Researcher: Which surface of the target, the phage-related protein from Nitrobacteraceae, does this minibinder cover, and where do we start?
Target sequence: MWTYRCYDDGGSLNLWQRWYDATTTAQGSHSSVFDNLEGRDVWKKPYSDILDKKNKIIEIRLTDAAKIEWRVLGFYGTARREFIVVAICNHKQKVYDPADVKKTAVKRKKEIEANPKKALACVRPT
Starting binder: MAKIKLSKKELKKLKKRLKEIDKEIDKDGSITWEQYIEYMGIQALIDANSGKLKKPYIKYAEEYLKQ

The two are predicted to dock like this:
């Protein structure tokens, strides 16, 4: 069973839940993708891909009802089947929005590695 | 954790395994949790052997050695 932590950006809701609540067009696709991933031991294409091989940042891919391509960015935790969410972005014609989101994800990963309390337990949005 | 001493054979084997994992990732276009933990553990051991291991990464070496 997969478990999650979310980067703590100081909000009253975790960043993943905030995005999910604000992005209603993605909720169906998000549920379908994560239902599929959570049934697997191995996360791979087409739903999961490596975004940054050097820093081992993973992107989870979904396309919403409005045809916007979203990416949930994270990395694996030291606990078995733990995924730590650090950022969410969209992807359009080889361009990420926000443009610096890869840099943000790497920075947040390093923050969490240095201080585990920078990632709090969270549940997959539903 | 104390400094880890590796023989030349052990070090060479670990570096070879890191390269193998990178090739698997390139071939598949993905990384598994098991590959991630093994990679991080091996890299931490190599860093510890050369005196370069930073404190936040000690846990990866410890977890690898529990096997």
């Amino acid at each position: 069973m997969w478990t999650y932590r979310c980067y703590d950006d100081g909000g009253s809701l975790n960043l993943w839940q905030r995005w999910y609540d604000a992005t209603t067009t993605a909720q169906g696709s998000h549920s379908s993708v994560f239902d599929n991933l959570e049934g697997r031991d191995v996360w791979k294409k087409p739903y999961s891909d490596i975004l940054d091989k050097k820093n081992k940042i993973i992107e989870i891919r979904l396309t919403d009802a409005a045809k916007i391509e979203w990416r949930v960015l994270g990395f694996y935790g030291t606990a078995r089947r733990e995924f730590i969410v650090v950022a969410i972005c969209n992807h359009k014609q080889k361009v990420y929005d926000p443009a610096d989101v890869k840099k943000t994800a790497v920075k947040r990963k390093k923050e969490i590695e240095a201080n585990p309390k920078k990632a709090l337990a969270c549940v997959r949005p539903t | 954790m104390a400094k880890i001493k590796l023989s030349k054979k052990e070090l060479k084997k670990l570096k070879k395994r890191l390269k193998e994992i990178d090739k698997e990732i390139d071939k598949d276009g993905s990384i598994t949790w098991e590959q991630y933990i093994e990679y991080m553990g091996i890299q931490a051991l190599i860093d510890a052997n050369s005196g370069k291991l930073k404190k936040p990464y000690i846990k990866y070496a410890e977890e690898y050695l529990k096997q």

Modeller: It covers a lysine-rich face built from strands and loops, with a helix at one edge. The target's K44, K53, K56 and K109 supply positive charge, I50, I58 and Y76 offer greasy surface, and E113 adds a negative spot. On the binder, D22 and D26 in helix 1 pair with K56 and K53. The loop's I31 sits among I50, K56 and I58, while W33 and Y36 in helix 2 cover Y76. Helix 3 reaches T78, E113 and A114. Both the structures and the rankings come from a prediction model, not from measurements, so real binding remains unknown.

Researcher: The first round combines D26→P in helix 1 with W33→I, I37→P and Y39→V in helix 2. What happens?

Modeller: It ranks far worse, so the parent sequence stands. The model no longer places the binder with confidence, leaving no new contacts to read. D26 had paired with target K53, W33 had covered Y76, A79 and R80, and Y39 had lain against K56; I37 only grazed G77 and T78. Proline tends to disrupt helices, which may matter here, but four mutations share the blame.

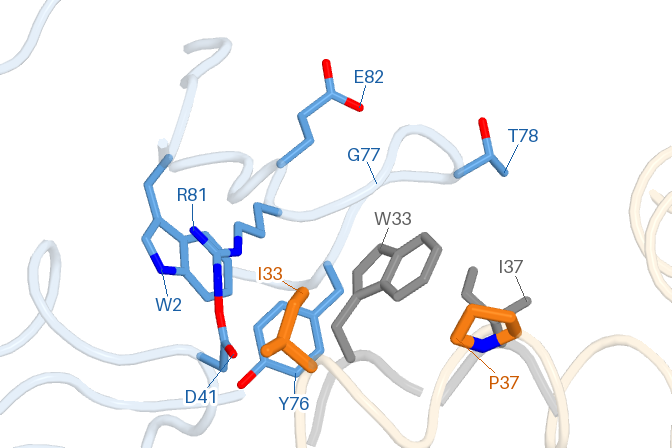
W33→I and I37→P laid onto the parent's pose, with old side chains gray, new ones orange and target residues W2, D41, Y76, G77, T78, R81 and E82 blue. Throughout, dashed lines are the polar contacts of just the one model drawn; only those that persist from model to model count as bonds in the text.

Researcher: What about Y36→F, Y39→V and M40→R in helix 2, with P56→L in helix 3?

Modeller: This also ranks far worse, and the parent sequence is kept. Again the pose is too uncertain to interpret. Before the change, Y36 touches target K56 and Y76 and hydrogen-bonds to K109, Y39 covers K56, and P56 meets A114. Phenylalanine cannot keep the tyrosine's hydrogen bond, a possible part of the cost, though nothing isolates it.

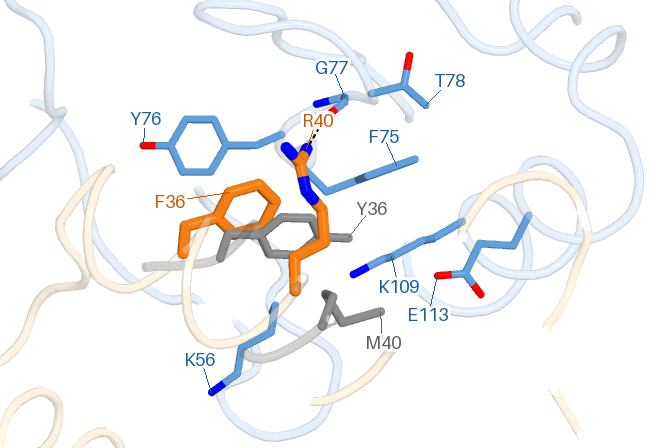
Y36→F and M40→R near target residues K56, F75, Y76, G77, T78, K109 and E113.

Researcher: Now G29→W in the loop, together with Y39→F in helix 2?

Modeller: The pair ranks better and becomes the parent sequence. G29 offered only a backbone pairing with target I50. W29 keeps that, adds a side-chain hydrogen bond to I50's backbone, and covers I50 and K53. F39 still lies against K56, as the tyrosine did. The larger tryptophan surface probably helps, but the two mutations are not separated.

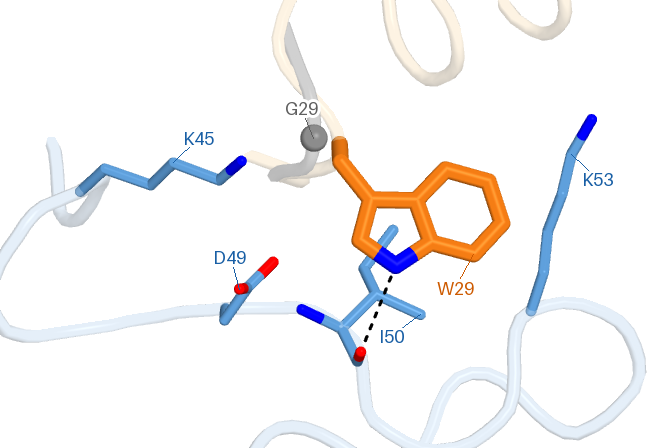
G29→W beside target residues K45, D49, I50 and K53.

Researcher: Next, T32→V in the loop and Y57→F in helix 3?

Modeller: That ranks far worse, so neither mutation is carried forward. The pose is lost. T32 had rested against target V42, and Y57 had both touched E113 and hydrogen-bonded to it. Each mutation removes a hydroxyl, so lost polarity is a plausible cause, but this round cannot say which position matters more.

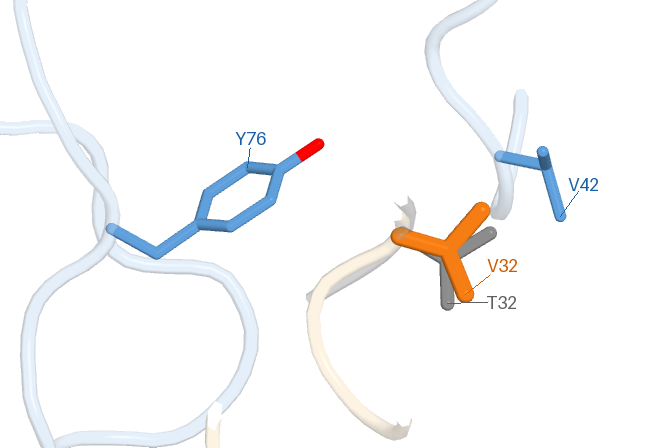
T32→V near target residues V42 and Y76.

Researcher: And I31→F with T32→Q in the loop, Y36→M in helix 2 and Y60→K in helix 3?

Modeller: Far worse again; the parent sequence is unchanged. No reliable interface remains. I31 had filled the area around target I50, K56 and I58, T32 had met V42, Y36 had bridged K56, Y76 and K109, and Y60 had touched T78. Methionine gives up both the ring and the hydroxyl of Y36, which may hurt, but the other three could contribute as much.

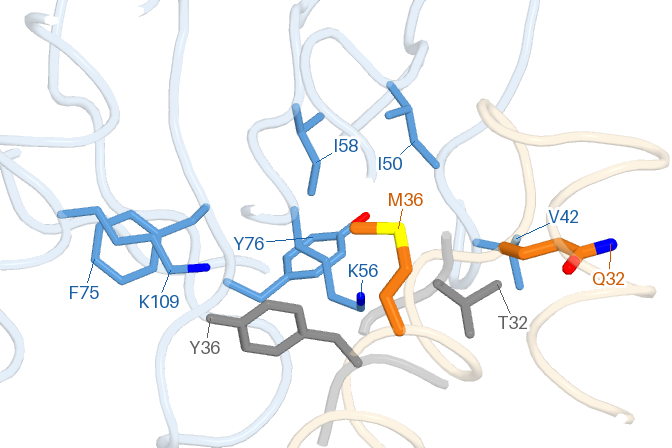
Y36→M and T32→Q laid onto the parent's pose, near target residues V42, I50, K56, I58, F75, Y76 and K109.

Researcher: Does I31→L in the loop, paired with Y57→F in helix 3, change the ranking?

Modeller: Hardly: it ranks about the same, and the parent sequence stays. L31 keeps I31's contacts with target I50, K56 and I58, keeps its backbone hydrogen bond to Y76, and also touches Y76's side. F57 still lies against E113 but loses the hydrogen bond. Leucine and isoleucine are similar in size and greasiness, which probably explains the easy swap. Since Y57→F is tolerated here, T32→V becomes the likelier problem in the earlier pairing.

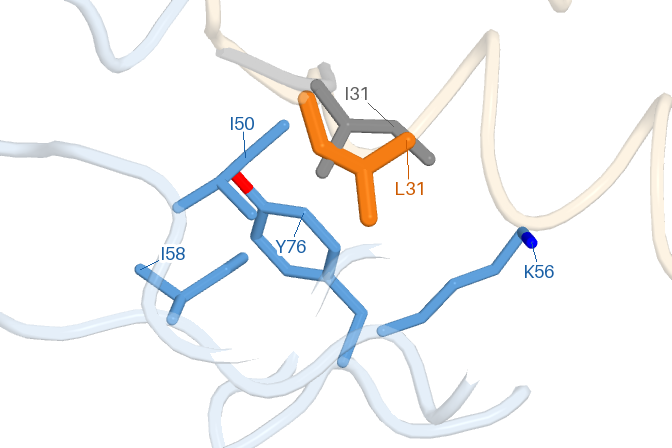
I31→L among target residues I50, K56, I58 and Y76.

Researcher: Then I31→M in the loop with P56→A in helix 3?

Modeller: It ranks better, and both mutations enter the parent sequence. M31 still touches target I50 and K56 and keeps the backbone bond to Y76, though it leaves I58. A56 merely brushes E113 and A114, where P56 had pressed on A114. Elsewhere, M40 now covers K56 and Y60 reaches E113. Those gains may account for the improvement, but credit cannot be split.

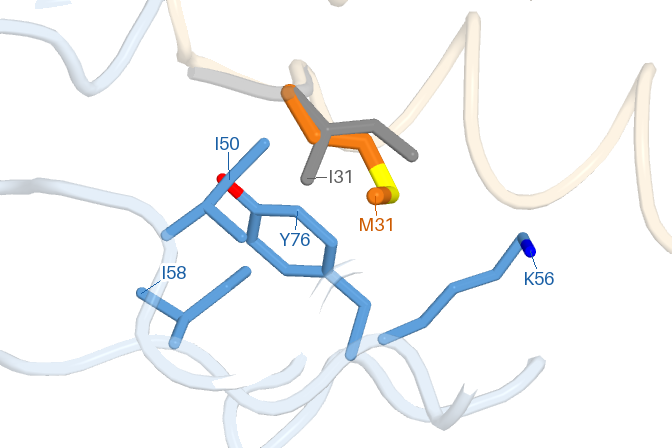
I31→M among target residues I50, K56, I58 and Y76.

Researcher: How does D26→Y in helix 1 fare with K59→I in helix 3?

Modeller: It ranks about the same, so the parent sequence remains. Y26 trades D26's salt bridge with target K53 for contact with I50 and K53 and a hydrogen bond to K53's backbone. I59 covers T78 much as K59 did. D22 loses its own bridge to K53, so new aromatic contact perhaps only balances lost charge pairing.

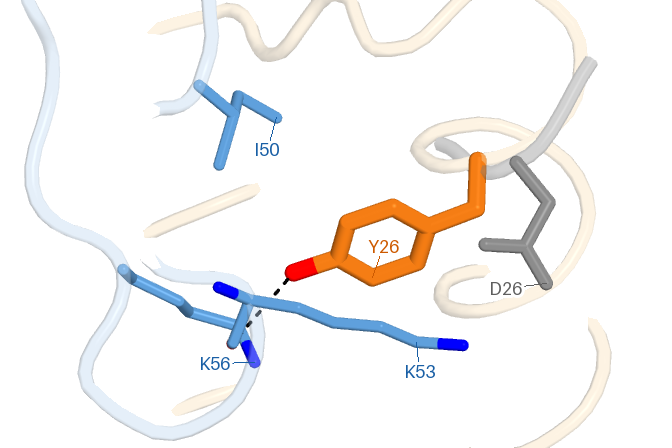
D26→Y near target residues I50, K53 and K56.

Researcher: T32→F in the loop and A56→H in helix 3?

Modeller: Together they rank worse, and the parent sequence holds. Locally this looks harmless: F32 still touches target V42, and H56 makes firmer contact with E113 and A114. However, M40 leaves K56 and Y60 leaves E113. The added bulk may disturb these neighbors, although the contacts do not prove it.

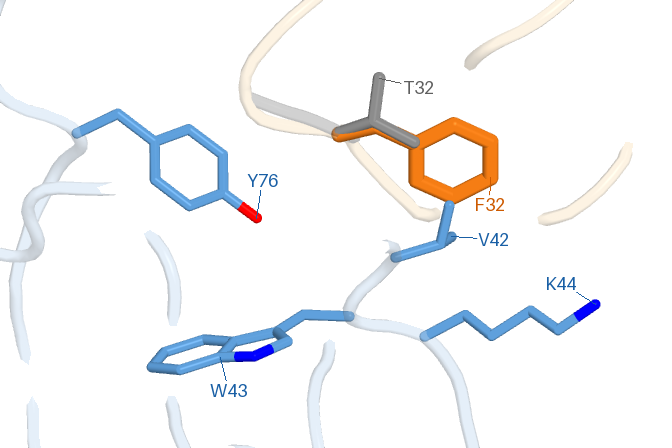
T32→F near target residues V42, W43, K44 and Y76.

Researcher: What if helix 2 takes I37→L and helix 3 takes Y60→E?

Modeller: The round ranks worse; neither is kept. L37 gains proper contact with target T78, but E60 retains only T78, losing Y60's contact and hydrogen bond with E113. Two acids facing each other should repel, a reasonable suspicion for the drop. W33 also leaves R81, and M40 leaves K56.

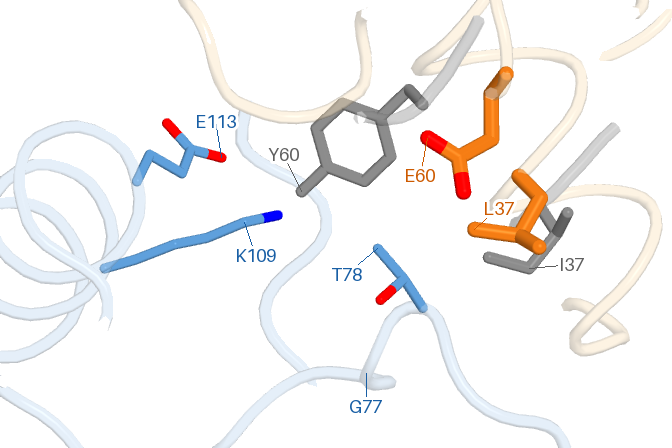
Y60→E and I37→L near target residues G77, T78, K109 and E113.

Researcher: The same Y60→E, but now with S30→V in the loop?

Modeller: This one ranks about the same, and the parent sequence stays. V30 touches target K44 just as S30 did. E60 again loses E113, yet D22 now bridges K56 and D26 lies against K53. So Y60→E is not always costly; those contacts near the lysines may offset it, though they also appear in the worse-ranked pairing with I37→L.

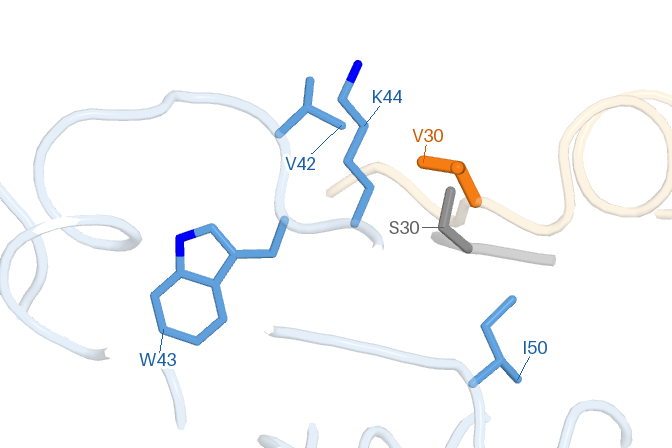
S30→V near target residues V42, W43, K44 and I50.

Researcher: Two acids in helix 1, D22→E and I25→E?

Modeller: They rank far worse, so both are dropped. E22 no longer holds the target, whereas D22 had bridged K53. E25 does gain a salt bridge with K56 and contact with I50, where I25 only skimmed I50 and K53. Meanwhile W29 loses its hydrogen bond to I50's backbone, and M31 and M40 lose contacts. One extra charge pair apparently doesn't repay the rest.

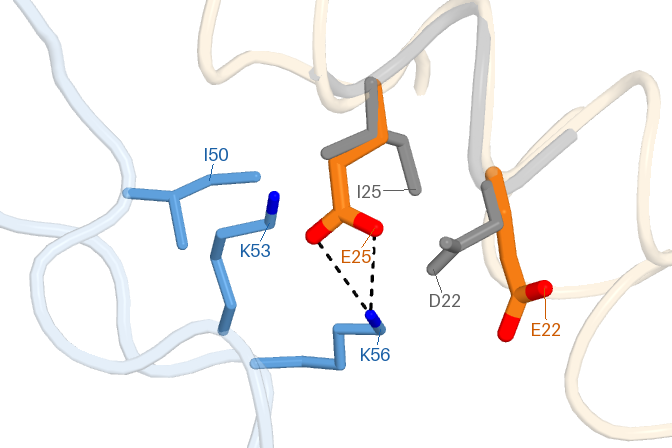
I25→E and D22→E near target residues I50, K53 and K56.

Researcher: And D28→V in helix 1, I37→V in helix 2, plus Y57→F and Y60→Q in helix 3?

Modeller: Far worse, with the parent sequence retained. V28 loses D28's faint touch on target K45, and V37 grazes G77 and T78 as before. F57 and Q60 both give up hydrogen bonds to E113, which may weaken that edge. W29, M31 and M40 lose contacts too, so the cause stays shared.

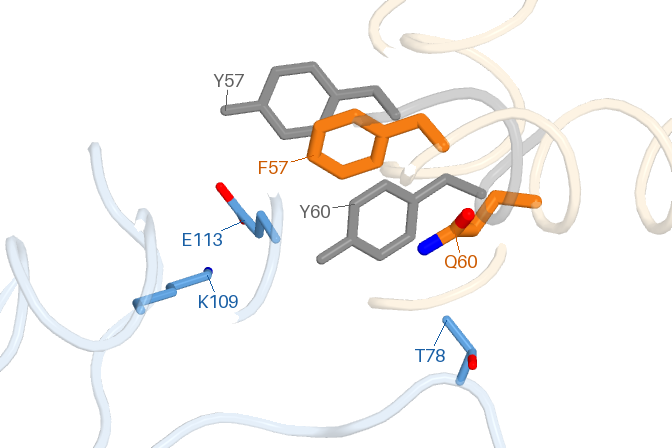
Y60→Q and Y57→F near target residues T78, K109 and E113.

Researcher: D22→L in helix 1 with E63→R in helix 3?

Modeller: The combination ranks worse and is not adopted. L22 only skims target K53; being uncharged, it cannot replace D22's salt bridge, a likely part of the loss. R63 swaps E63's contact with T78 for a hydrogen bond to T78's backbone. Y60 also loses E113.

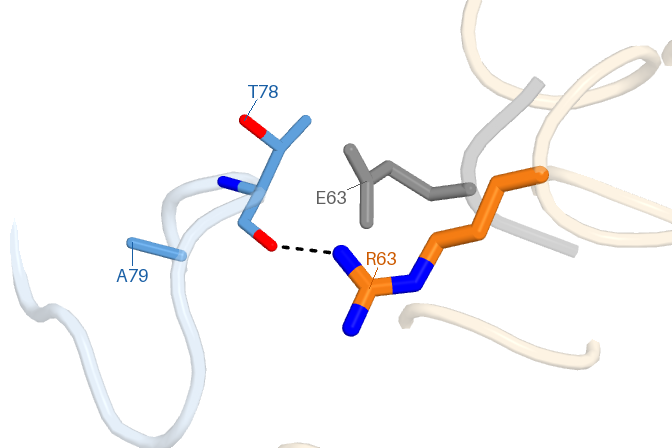
E63→R near target residues T78 and A79.

Researcher: S30→A in the loop and K59→P in helix 3?

Modeller: It ranks better, and both join the parent sequence. A30 still rests on target K44, while P59 only grazes T78, which K59 had covered. A56 now touches E113. These small contact changes don't really explain the gain.

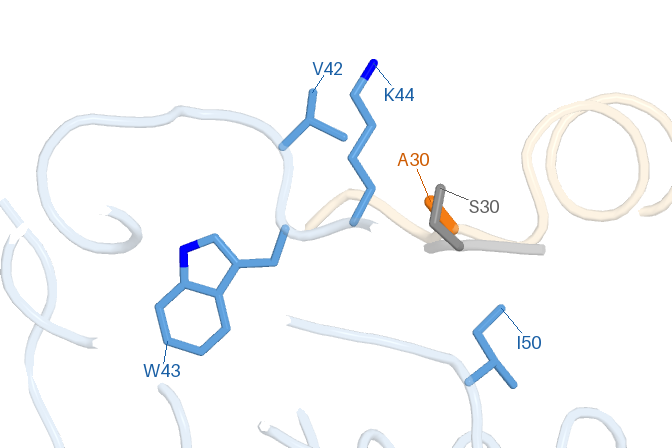
S30→A near target residues V42, W43, K44 and I50.

Researcher: I4→Y in the loop near the start of the chain, and M40→F in helix 2?

Modeller: That ranks far worse, leaving the parent sequence alone. Y4, like I4, has no lasting contact with the target. F40 keeps M40's place against K56, and W29 and Y36 gain D49 and F75. But D22 loses its bridge to K53, and Y60 loses E113. Those losses may matter, without showing which mutation causes them.

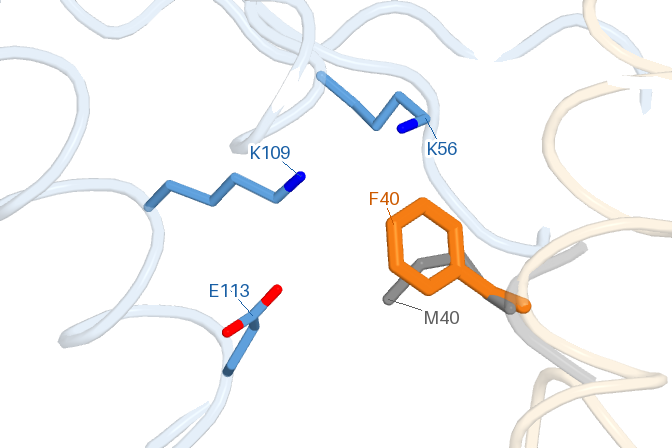
M40→F near target residues K56, K109 and E113.

Researcher: M40→F again, now with I21→V in helix 1, W29→G in the loop and E38→A in helix 2?

Modeller: This round ranks better, and all four mutations are carried forward. F40 covers target N55 as well as K56. G29 gives up W29's hydrogen bonds and broad contact, only brushing D49 and I50. V21 and A38, like their predecessors, don't touch the target. D22 now bridges K56, and I25 and D26 lie against K56 and K53. Perhaps the better lysine coverage outweighs the lost tryptophan, but the four are not separated.

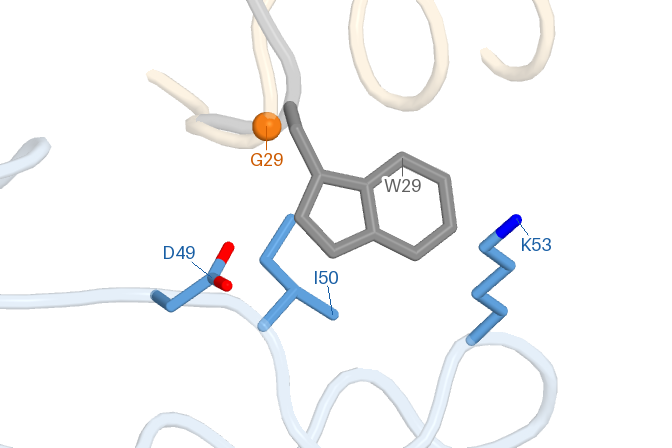
W29→G near target residues D49, I50 and K53.

Researcher: So which design is the overall best?

Modeller: This last one, which ranks far better than the starting design and has a confidently predicted interface.
Final sequence: MAKIKLSKKELKKLKKRLKEVDKEIDKDGAMTWEQYIAFFGIQALIDANSGKLKKAYIPYAEEYLKQ

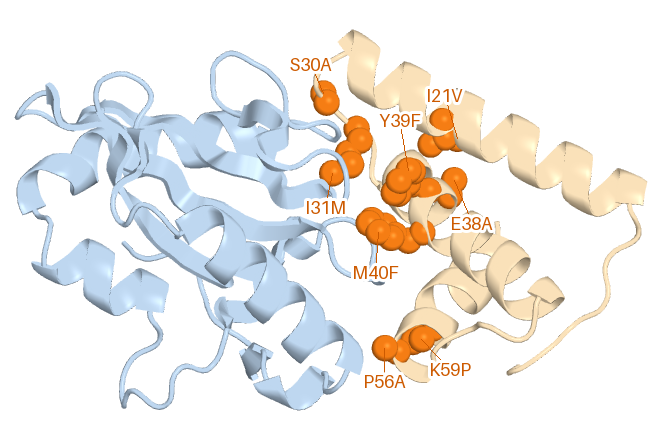
The whole final complex, with the target pale blue, the binder pale orange and side chains that differ from the start shown as orange spheres.

Researcher: What does this target want from a binder?

Modeller: The predictions favor acids at D22 and D26 facing target K53 and K56, though D26→Y is tolerated in one pairing. Simply adding acid is no recipe, as the round with I25→E shows. Position 31 suits a flexible or branched greasy side chain: leucine holds level and methionine sits in a better-ranked pair, while phenylalanine appears only in a failed group.

Keep T32 against V42, since none of its three replacements comes through in a successful round. Keep W33 and Y36 over the Y76 region, with E34 paired to R80; W33 and Y36 change only in failed groups, and E34 is never tested. An aromatic at 39 looks safer than valine. At 40, phenylalanine depends on its companions, as does tryptophan at 29.

In helix 3, small A56 and the tyrosines Y57 and Y60 suit the E113 edge, though Y57→F and Y60→E each hold level once. Avoid proline at 26 or 37 within the helices, while remembering that P59 is accepted. Most mutations travel in groups, so these are leads for single-mutation tests, not settled rules.